# Designing a minibinder against RecO

The target is RecO, a bacterial DNA repair protein, here from Bacillota. The sequence used may be just one domain of it.

Target sequence: MGLYTTEAVVVGYRDLGEADRILTLFSPERGKIHAVARGVRRPRSPLMAGTQLFSYSKFLLVEGRNLDSISQCELKESFFRIREDLDRMAYGSYFAELLRISTRESEKSEELFRFFMKVLYLLQVWEDLEFMARIFELKLMALQGYTPQLSHCVNCRNDELKEIRFSHALGGILCEKCRGSDEKSVVISRAVLMMMRRMLKGKFEDLAKLKVEDGVKEELKAVLTGFVLHHMERKPRTLRFLDDIAKISHK

The site combines a strand region (Tyr56 and Leu75 to Glu77) with helical surfaces carrying Phe80, Arg81, Lys118, Tyr121, Val125 and Glu205, and with nearby loops. Our 68-residue binder meets it with its third and fourth helices.

Starting binder: DEIEEVFNMSDEEIRDEKNLEALYKMLELLYEKLKELLKTGGSEDEVDKAMDKAMVVYSRILEVIKNN

In silico complex, binder last:
Amino acid sequence: MGLYTTEAVVVGYRDLGEADRILTLFSPERGKIHAVARGVRRPRSPLMAGTQLFSYSKFLLVEGRNLDSISQCELKESFFRIREDLDRMAYGSYFAELLRISTRESEKSEELFRFFMKVLYLLQVWEDLEFMARIFELKLMALQGYTPQLSHCVNCRNDELKEIRFSHALGGILCEKCRGSDEKSVVISRAVLMMMRRMLKGKFEDLAKLKVEDGVKEELKAVLTGFVLHHMERKPRTLRFLDDIAKISHK
Amino acid sequence: DEIEEVFNMSDEEIRDEKNLEALYKMLELLYEKLKELLKTGGSEDEVDKAMDKAMVVYSRILEVIKNN
């Protein structure tokens, strides 16, 4: 067992007893880390600032068998504006949960880390959070090796589709003739297909300018959240909270 | 304008600032710059620059607080 340092972002936590927390950290060098922050819930804890959800900190850790211990932390970025807005907090929690569920223990990924950090920065200022969530879902799935086939039928490779279906199980579009390859595939509009192609290739900066109609966002949610749920080991707990927030936002 | 002044400020100039009120103002202006860039179609380089500068300003705020 040894001491080590790493920079990491806090992507989850749960309370432990009356004074402690178990954190889930995501490190570019070490991947997902589970660590106890002892006494962090006590007033004036020196670990408090650097161990909040979404905080990006430099951690001094003591290695454990299954659970590391945080010895020290130095806060580098708090992403404070996320926590000041209920909607942004809800979406941020959803993004962090998807990251936790979709990553394996010890699997490092600097690309995934940079992606998530950029998402946290943009989440503080992004206007259309529902569309941002669809971008996050698609880009995360692509980064995790589940890039959907959007150029041609995933079964027969036909690229001239009259009726376009999306198969969560096969990870791509299906033509009507190949419907039998996945009877659970769903019909999607051409507008949604074209938007998904644009989202997959596009940078956040280019996508931020788009004005996306509510109907297209509803279809995107059905397709992309369904795609995520099909491939996740378990259903995200935060998804229900997001649905509740969406009802309030429709007022 | 104030936003462009902060956006074009060097990291060294930011790290020399000791006034917390000024640093908090710089941070606010950089987030306004990010909003503008996303709304008007700024380049990836400009967005990344604004993000990097915001981190430098935030780190400086933490240093000033810690040393006072």

All structures and binding effects here are computed and would need confirming by experiment. Each mutant is made from the running best and compared with it.

## Glu44→Asn

How would you rate Glu44→Asn as a change to binding? Harmful, the prediction says. Glu44, on the binder's fourth helix, forms salt bridges with the target's Lys118 and Lys203, although it also lies near the like-charged Glu205. Asparagine is shorter and neutral, so it probably gives up that attraction. The mutant cannot be placed reliably on the target.

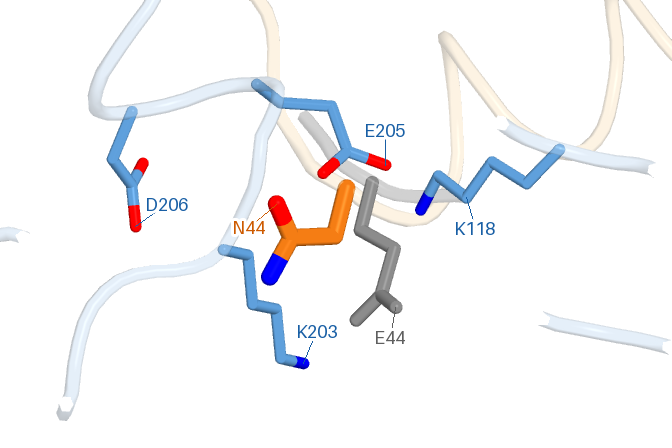
Glu44→Asn near the target's Lys118, Lys203 and Glu205, with the old side chain in gray, the new one in orange and target residues in blue. Only one of the repeated predictions is pictured each time, with dashes for its possible hydrogen bonds; a bond that most other predictions lack is treated as absent in the text.

## Glu44→Met

Does Glu44→Met help, hurt or do neither? It is predicted to hurt, and again no dependable pose emerges. Methionine has roughly glutamate's reach but no charge to offer the target's lysines, which suggests that length alone is not enough.

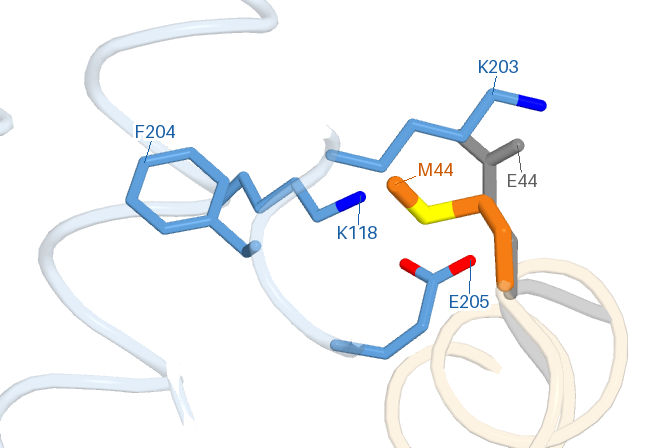
Glu44→Met beside the target's Lys118, Lys203 and Glu205.

## Tyr58→Arg

Up, down or flat: where does binding go after Tyr58→Arg? Down, as modelled. Tyr58, on the binder's fourth helix, lies along the target's Leu75 to Ser78 and hydrogen-bonds to Ser78. The arginine mutant's placement is uncertain, but a flexible, charged chain is plausibly a poor substitute for a broad ring.

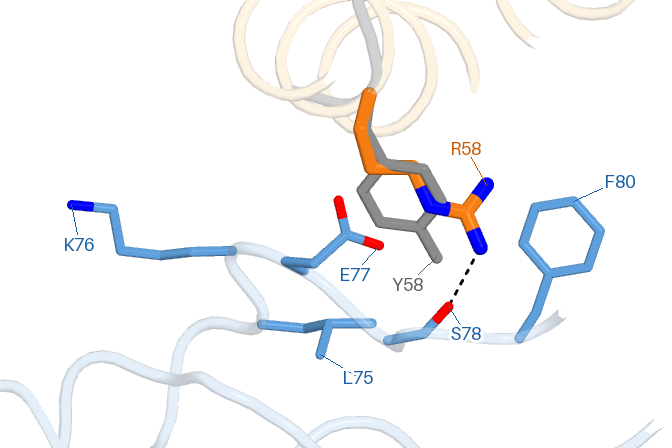
Tyr58→Arg with the target's Leu75 to Ser78 and Phe80.

## Glu44→Trp

What rating would you give Glu44→Trp? Most likely harmful, by the computation. A bulky ring replaces the acid that paired with the target's Lys118 and Lys203, and the model finds no convincing pose. The missing charge is again the simplest explanation.

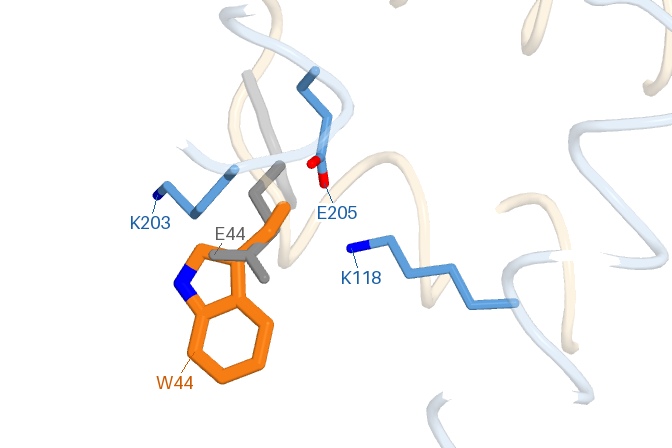
Glu44→Trp among the target's Lys118, Lys203 and Glu205.

## Glu28→Asp

Will Glu28→Asp help, hurt or be neutral? It helps predicted binding, and this mutant becomes the running best. Position 28, on the binder's third helix, forms a salt bridge with the target's Arg81 both before and after. The shorter acid may have less freedom to lose on pairing, though the contacts themselves do not explain the gain.

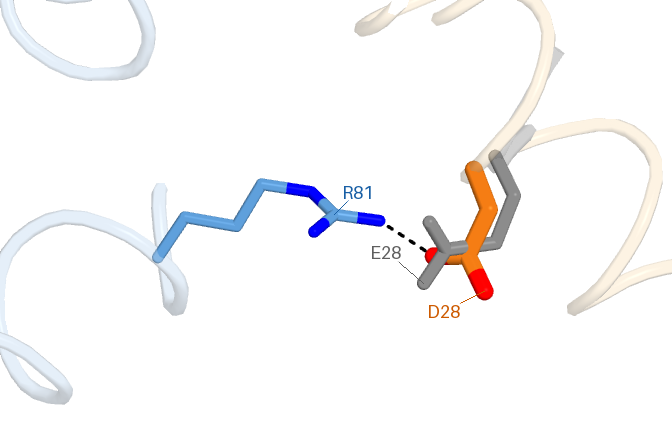
Glu28→Asp opposite the target's Arg81.

## Tyr31→Trp

Is binding up, down or flat after Tyr31→Trp? Far down, in the prediction. Tyr31, on the binder's third helix, nestles against the target's Arg81, Gln124 and Val125 and hydrogen-bonds to Gln124. Tryptophan is larger and lacks the hydroxyl, so it may spoil both fit and bond. With no trustworthy pose for the mutant, we cannot separate the two.

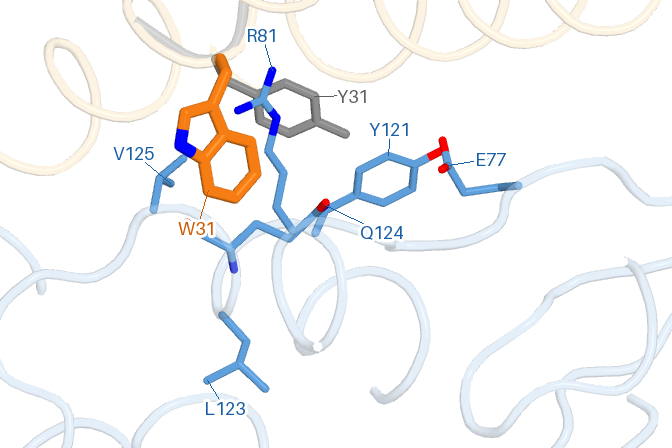
Tyr31→Trp, with the mutant laid onto the earlier pose, near the target's Arg81, Gln124 and Val125.

## Glu44→Arg

How does Glu44→Arg rate? It is expected to harm binding, and its pose is unresolved. Arginine might suit the target's Glu205, but it brings positive charge to where glutamate bridged Lys118 and Lys203. Every replacement tried here removes the acid and fares worse, suggesting that the lysines matter more than the nearby like charge.

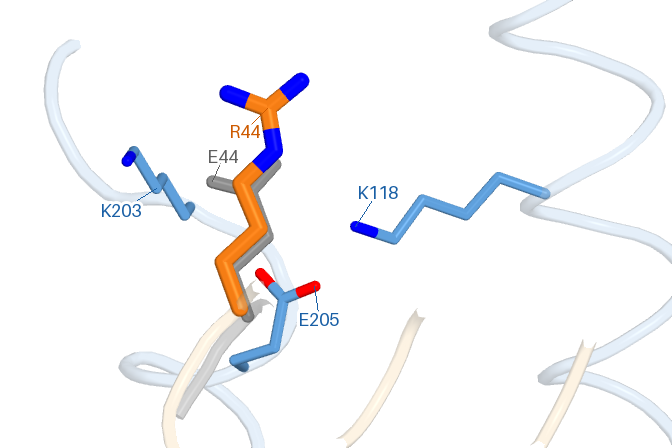
Glu44→Arg with the target's Lys118, Lys203 and Glu205.

## Gly41→Ala

Helpful, harmful or neutral: which is Gly41→Ala? About neutral in the model, so we keep glycine. Gly41, in the binder loop between the two contacting helices, only grazes the target's Lys209. The mutant is modelled in a different pose, with Ala41 against the target's Phe241. That contact belongs to another arrangement and brings no clear predicted advantage.

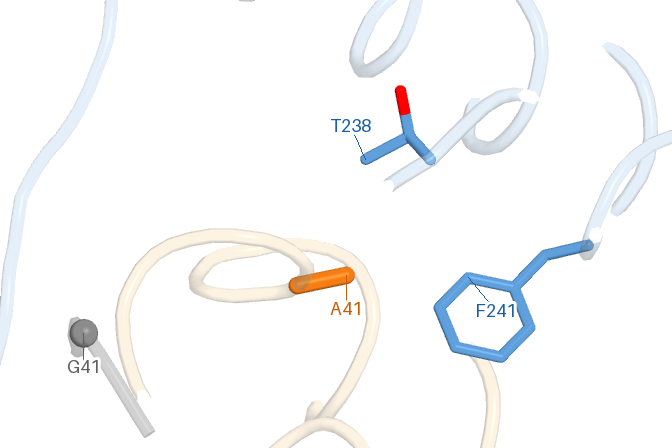
Gly41→Ala, with the old binder laid onto the new pose, near the target's Thr238 and Phe241.

## Met55→Tyr

Does Met55→Tyr send binding up, down or nowhere? Sharply up, as computed, and we carry it forward. Met55, on the binder's fourth helix, touches the target's Tyr56 and Tyr121. Tyrosine keeps Tyr56 and trades Tyr121 for Lys76 and Glu77, while the binder's Tyr58 loses touch with Leu75. A flat ring with a polar tip probably suits this strand surface, where an aromatic residue adjoins charged ones.

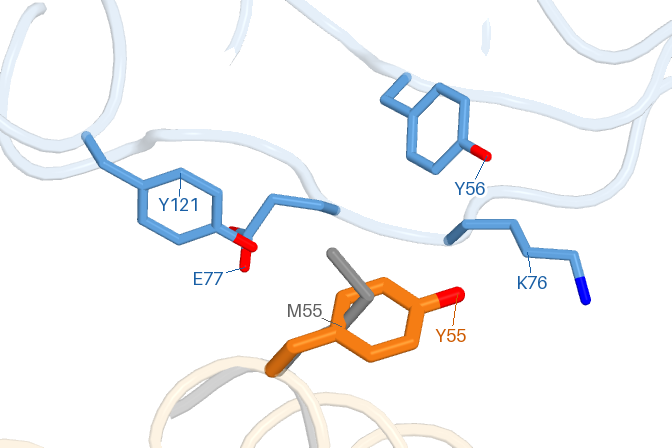
Met55→Tyr among the target's Tyr56, Lys76, Glu77 and Tyr121.

## Tyr58→Gln

How would you judge Tyr58→Gln? Very harmful to predicted binding. In the running best, Tyr58 spans the target's Lys76, Glu77, Ser78 and Phe80 and hydrogen-bonds to Ser78. Glutamine retains only Glu77, and the binder's Leu27 also parts from Phe80. The ring seems to support a patch wider than its own contacts.

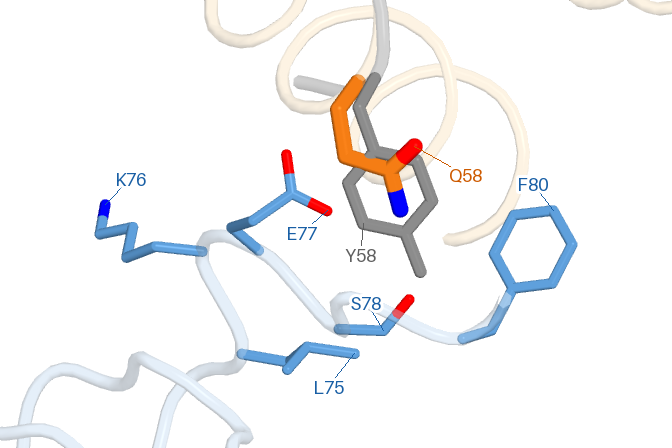
Tyr58→Gln alongside the target's Leu75 to Ser78 and Phe80.

## Asp48→Asn

Does Asp48→Asn help, hurt or leave binding alone? The model says it hurts. Asp48, a turn along the binder helix from Glu44, forms a salt bridge with the target's Lys118 and lies near Glu205. Asparagine has nearly the same shape but scarcely reaches the lysine. Losing that attraction apparently outweighs any relief from repulsion.

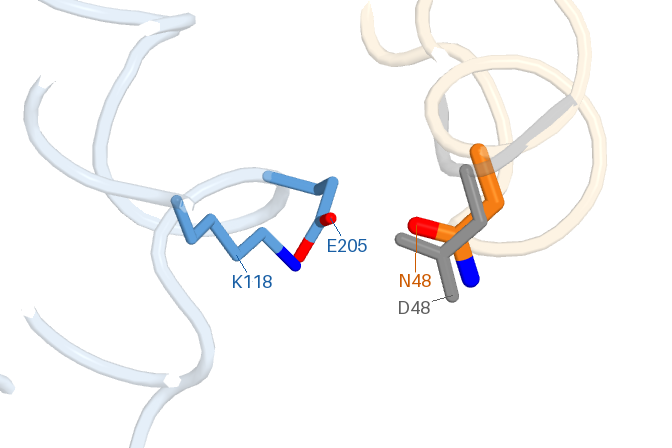
Asp48→Asn with the target's Lys118 and Glu205.

## Leu27→Val

Up, down or flat after Leu27→Val? Predicted binding goes steeply down. Leu27, on the binder's third helix, rests against the target's Phe80, whereas the shorter valine makes no lasting target contact. The binder's Tyr58 also loses Phe80 while regaining Leu75, and its Tyr55 loses Glu77. Leucine's reach may help hold this whole end of the interface in position.

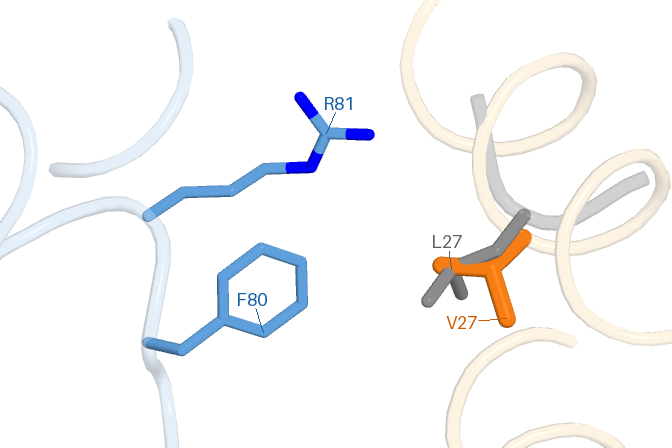
Leu27→Val near the target's Phe80 and Arg81.

## Tyr58→His

What is your rating for Tyr58→His? Strongly harmful, the computation suggests. Histidine preserves contact with the target's Glu77 and Ser78, including the hydrogen bond, but loses Lys76 and Phe80. So that bond is not sufficient. Taken with arginine and glutamine, this points to the breadth of tyrosine's ring as what the surface needs.

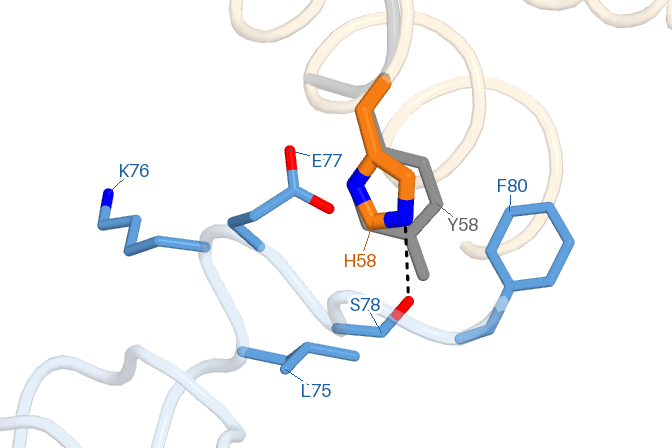
Tyr58→His against the target's Leu75 to Ser78 and Phe80.

## Met51→Ile

Is Met51→Ile a help, a hindrance or neither? A help, by prediction, and it joins the running best. Met51, on the binder's fourth helix, contacts the target's Lys118 and Tyr121, while isoleucine keeps only Tyr121. The contacts alone do not account for the gain, but a compact, less flexible hydrophobic group may sit better against that ring.

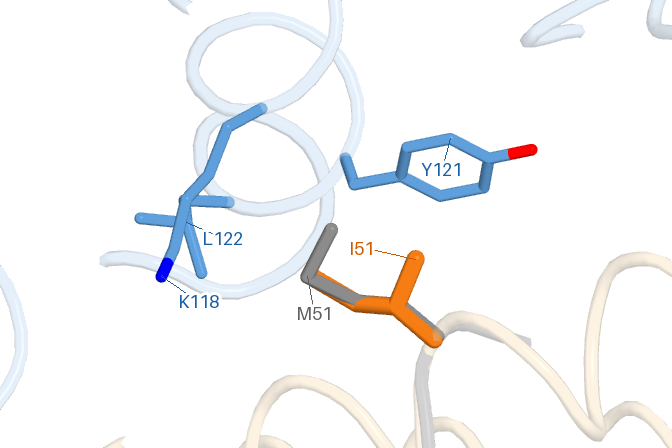
Met51→Ile near the target's Lys118, Tyr121 and Leu122.

## Tyr55→Trp

Does binding rise, fall or stay flat with Tyr55→Trp? It falls a long way in the model. Tryptophan touches the same target residues as tyrosine: Tyr56, Lys76 and Glu77. Elsewhere, however, the binder's Lys35 loses contact with the target's Glu127, and its Lys39 loses a salt bridge to that residue. The larger ring may shift the binder enough to loosen these distant contacts.

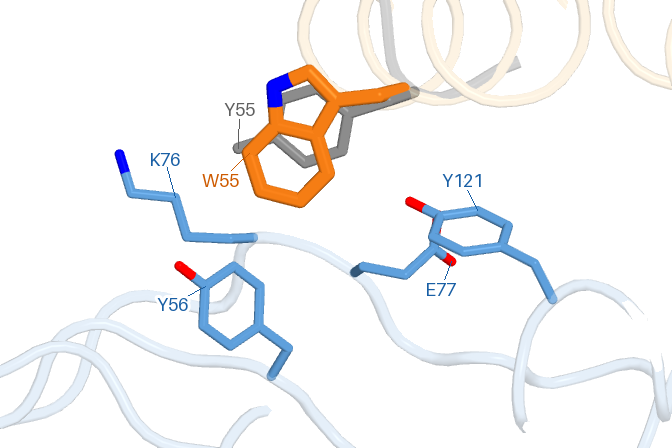
Tyr55→Trp with the target's Tyr56, Lys76, Glu77 and Tyr121.

## Ser43→Asn

How should we rate Ser43→Asn? Roughly neutral for predicted binding, so serine stays. Both side chains, in the binder's loop just before the fourth helix, merely brush the target's Glu205. Exchanging small polar residues at the rim probably changes little.

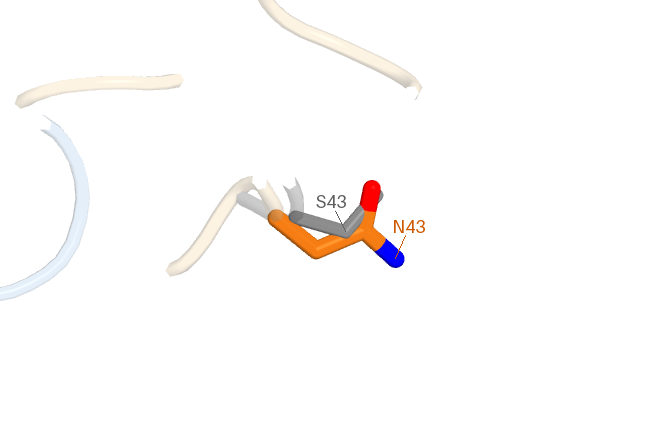
Ser43→Asn, with no target residue close enough to be drawn.

## Val47→Ile

Does Val47→Ile help, hurt or make no difference? It is computed to hurt, so valine stays. Either residue, on the binder's fourth helix, leans against the target's Glu205, and the mutant even gains a contact between the binder's Leu38 and the target's Trp126. These contacts do not explain the loss, though extra hydrophobic bulk beside a charged group may be unwelcome.

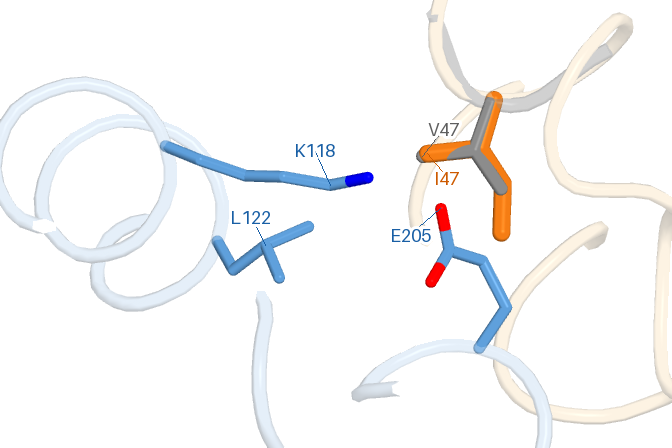
Val47→Ile near the target's Lys118, Leu122 and Glu205.

## The resulting design

The overall best combines Glu28→Asp, Met55→Tyr and Met51→Ile. It is predicted to bind far better than the starting design, and its interface is modelled with confidence.

Final binder: DEIEEVFNMSDEEIRDEKNLEALYKMLDLLYEKLKELLKTGGSEDEVDKAIDKAYVVYSRILEVIKNN

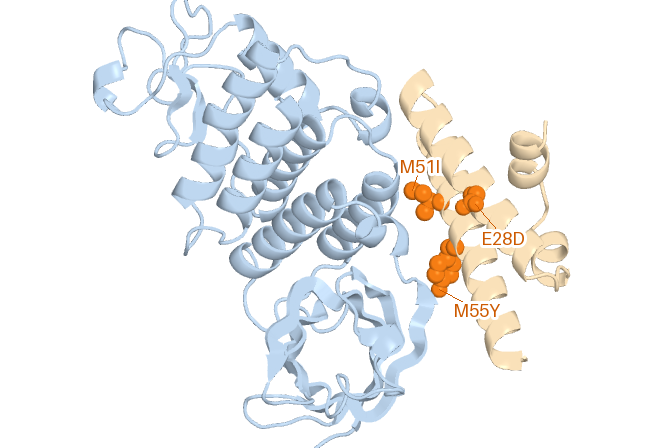
The final complex, with the target in pale blue, the binder in pale orange and the side chains that differ from the start as orange spheres.

## What does RecO want from a binder?

The predictions favor tyrosines at binder positions 31, 55 and 58, facing the target's Gln124 region, its strand surface, and its Ser78 and Phe80, respectively. They favor Leu27 reaching the target's Phe80, a compact Ile51 against Tyr121, and valine over isoleucine at 47.

They also favor acids opposite the target's basic residues: Asp28 for Arg81, Glu44 for Lys118 and Lys203, and Asp48 for Lys118. The binder's Leu34, Leu38 and Leu62 add hydrophobic contact, and its Lys35 and Lys39 meet the target's Glu127, though none of these is tested by mutation.

The predictions argue against removing the charge at 44 or 48, enlarging 31 or 55 to tryptophan, shortening Leu27, or replacing Tyr58 with a smaller ring or a flexible polar chain. The loop mutations at 41 and 43 offer no clear gain. Overall, the modelled site prefers matched charges and well-sized side chains to added bulk.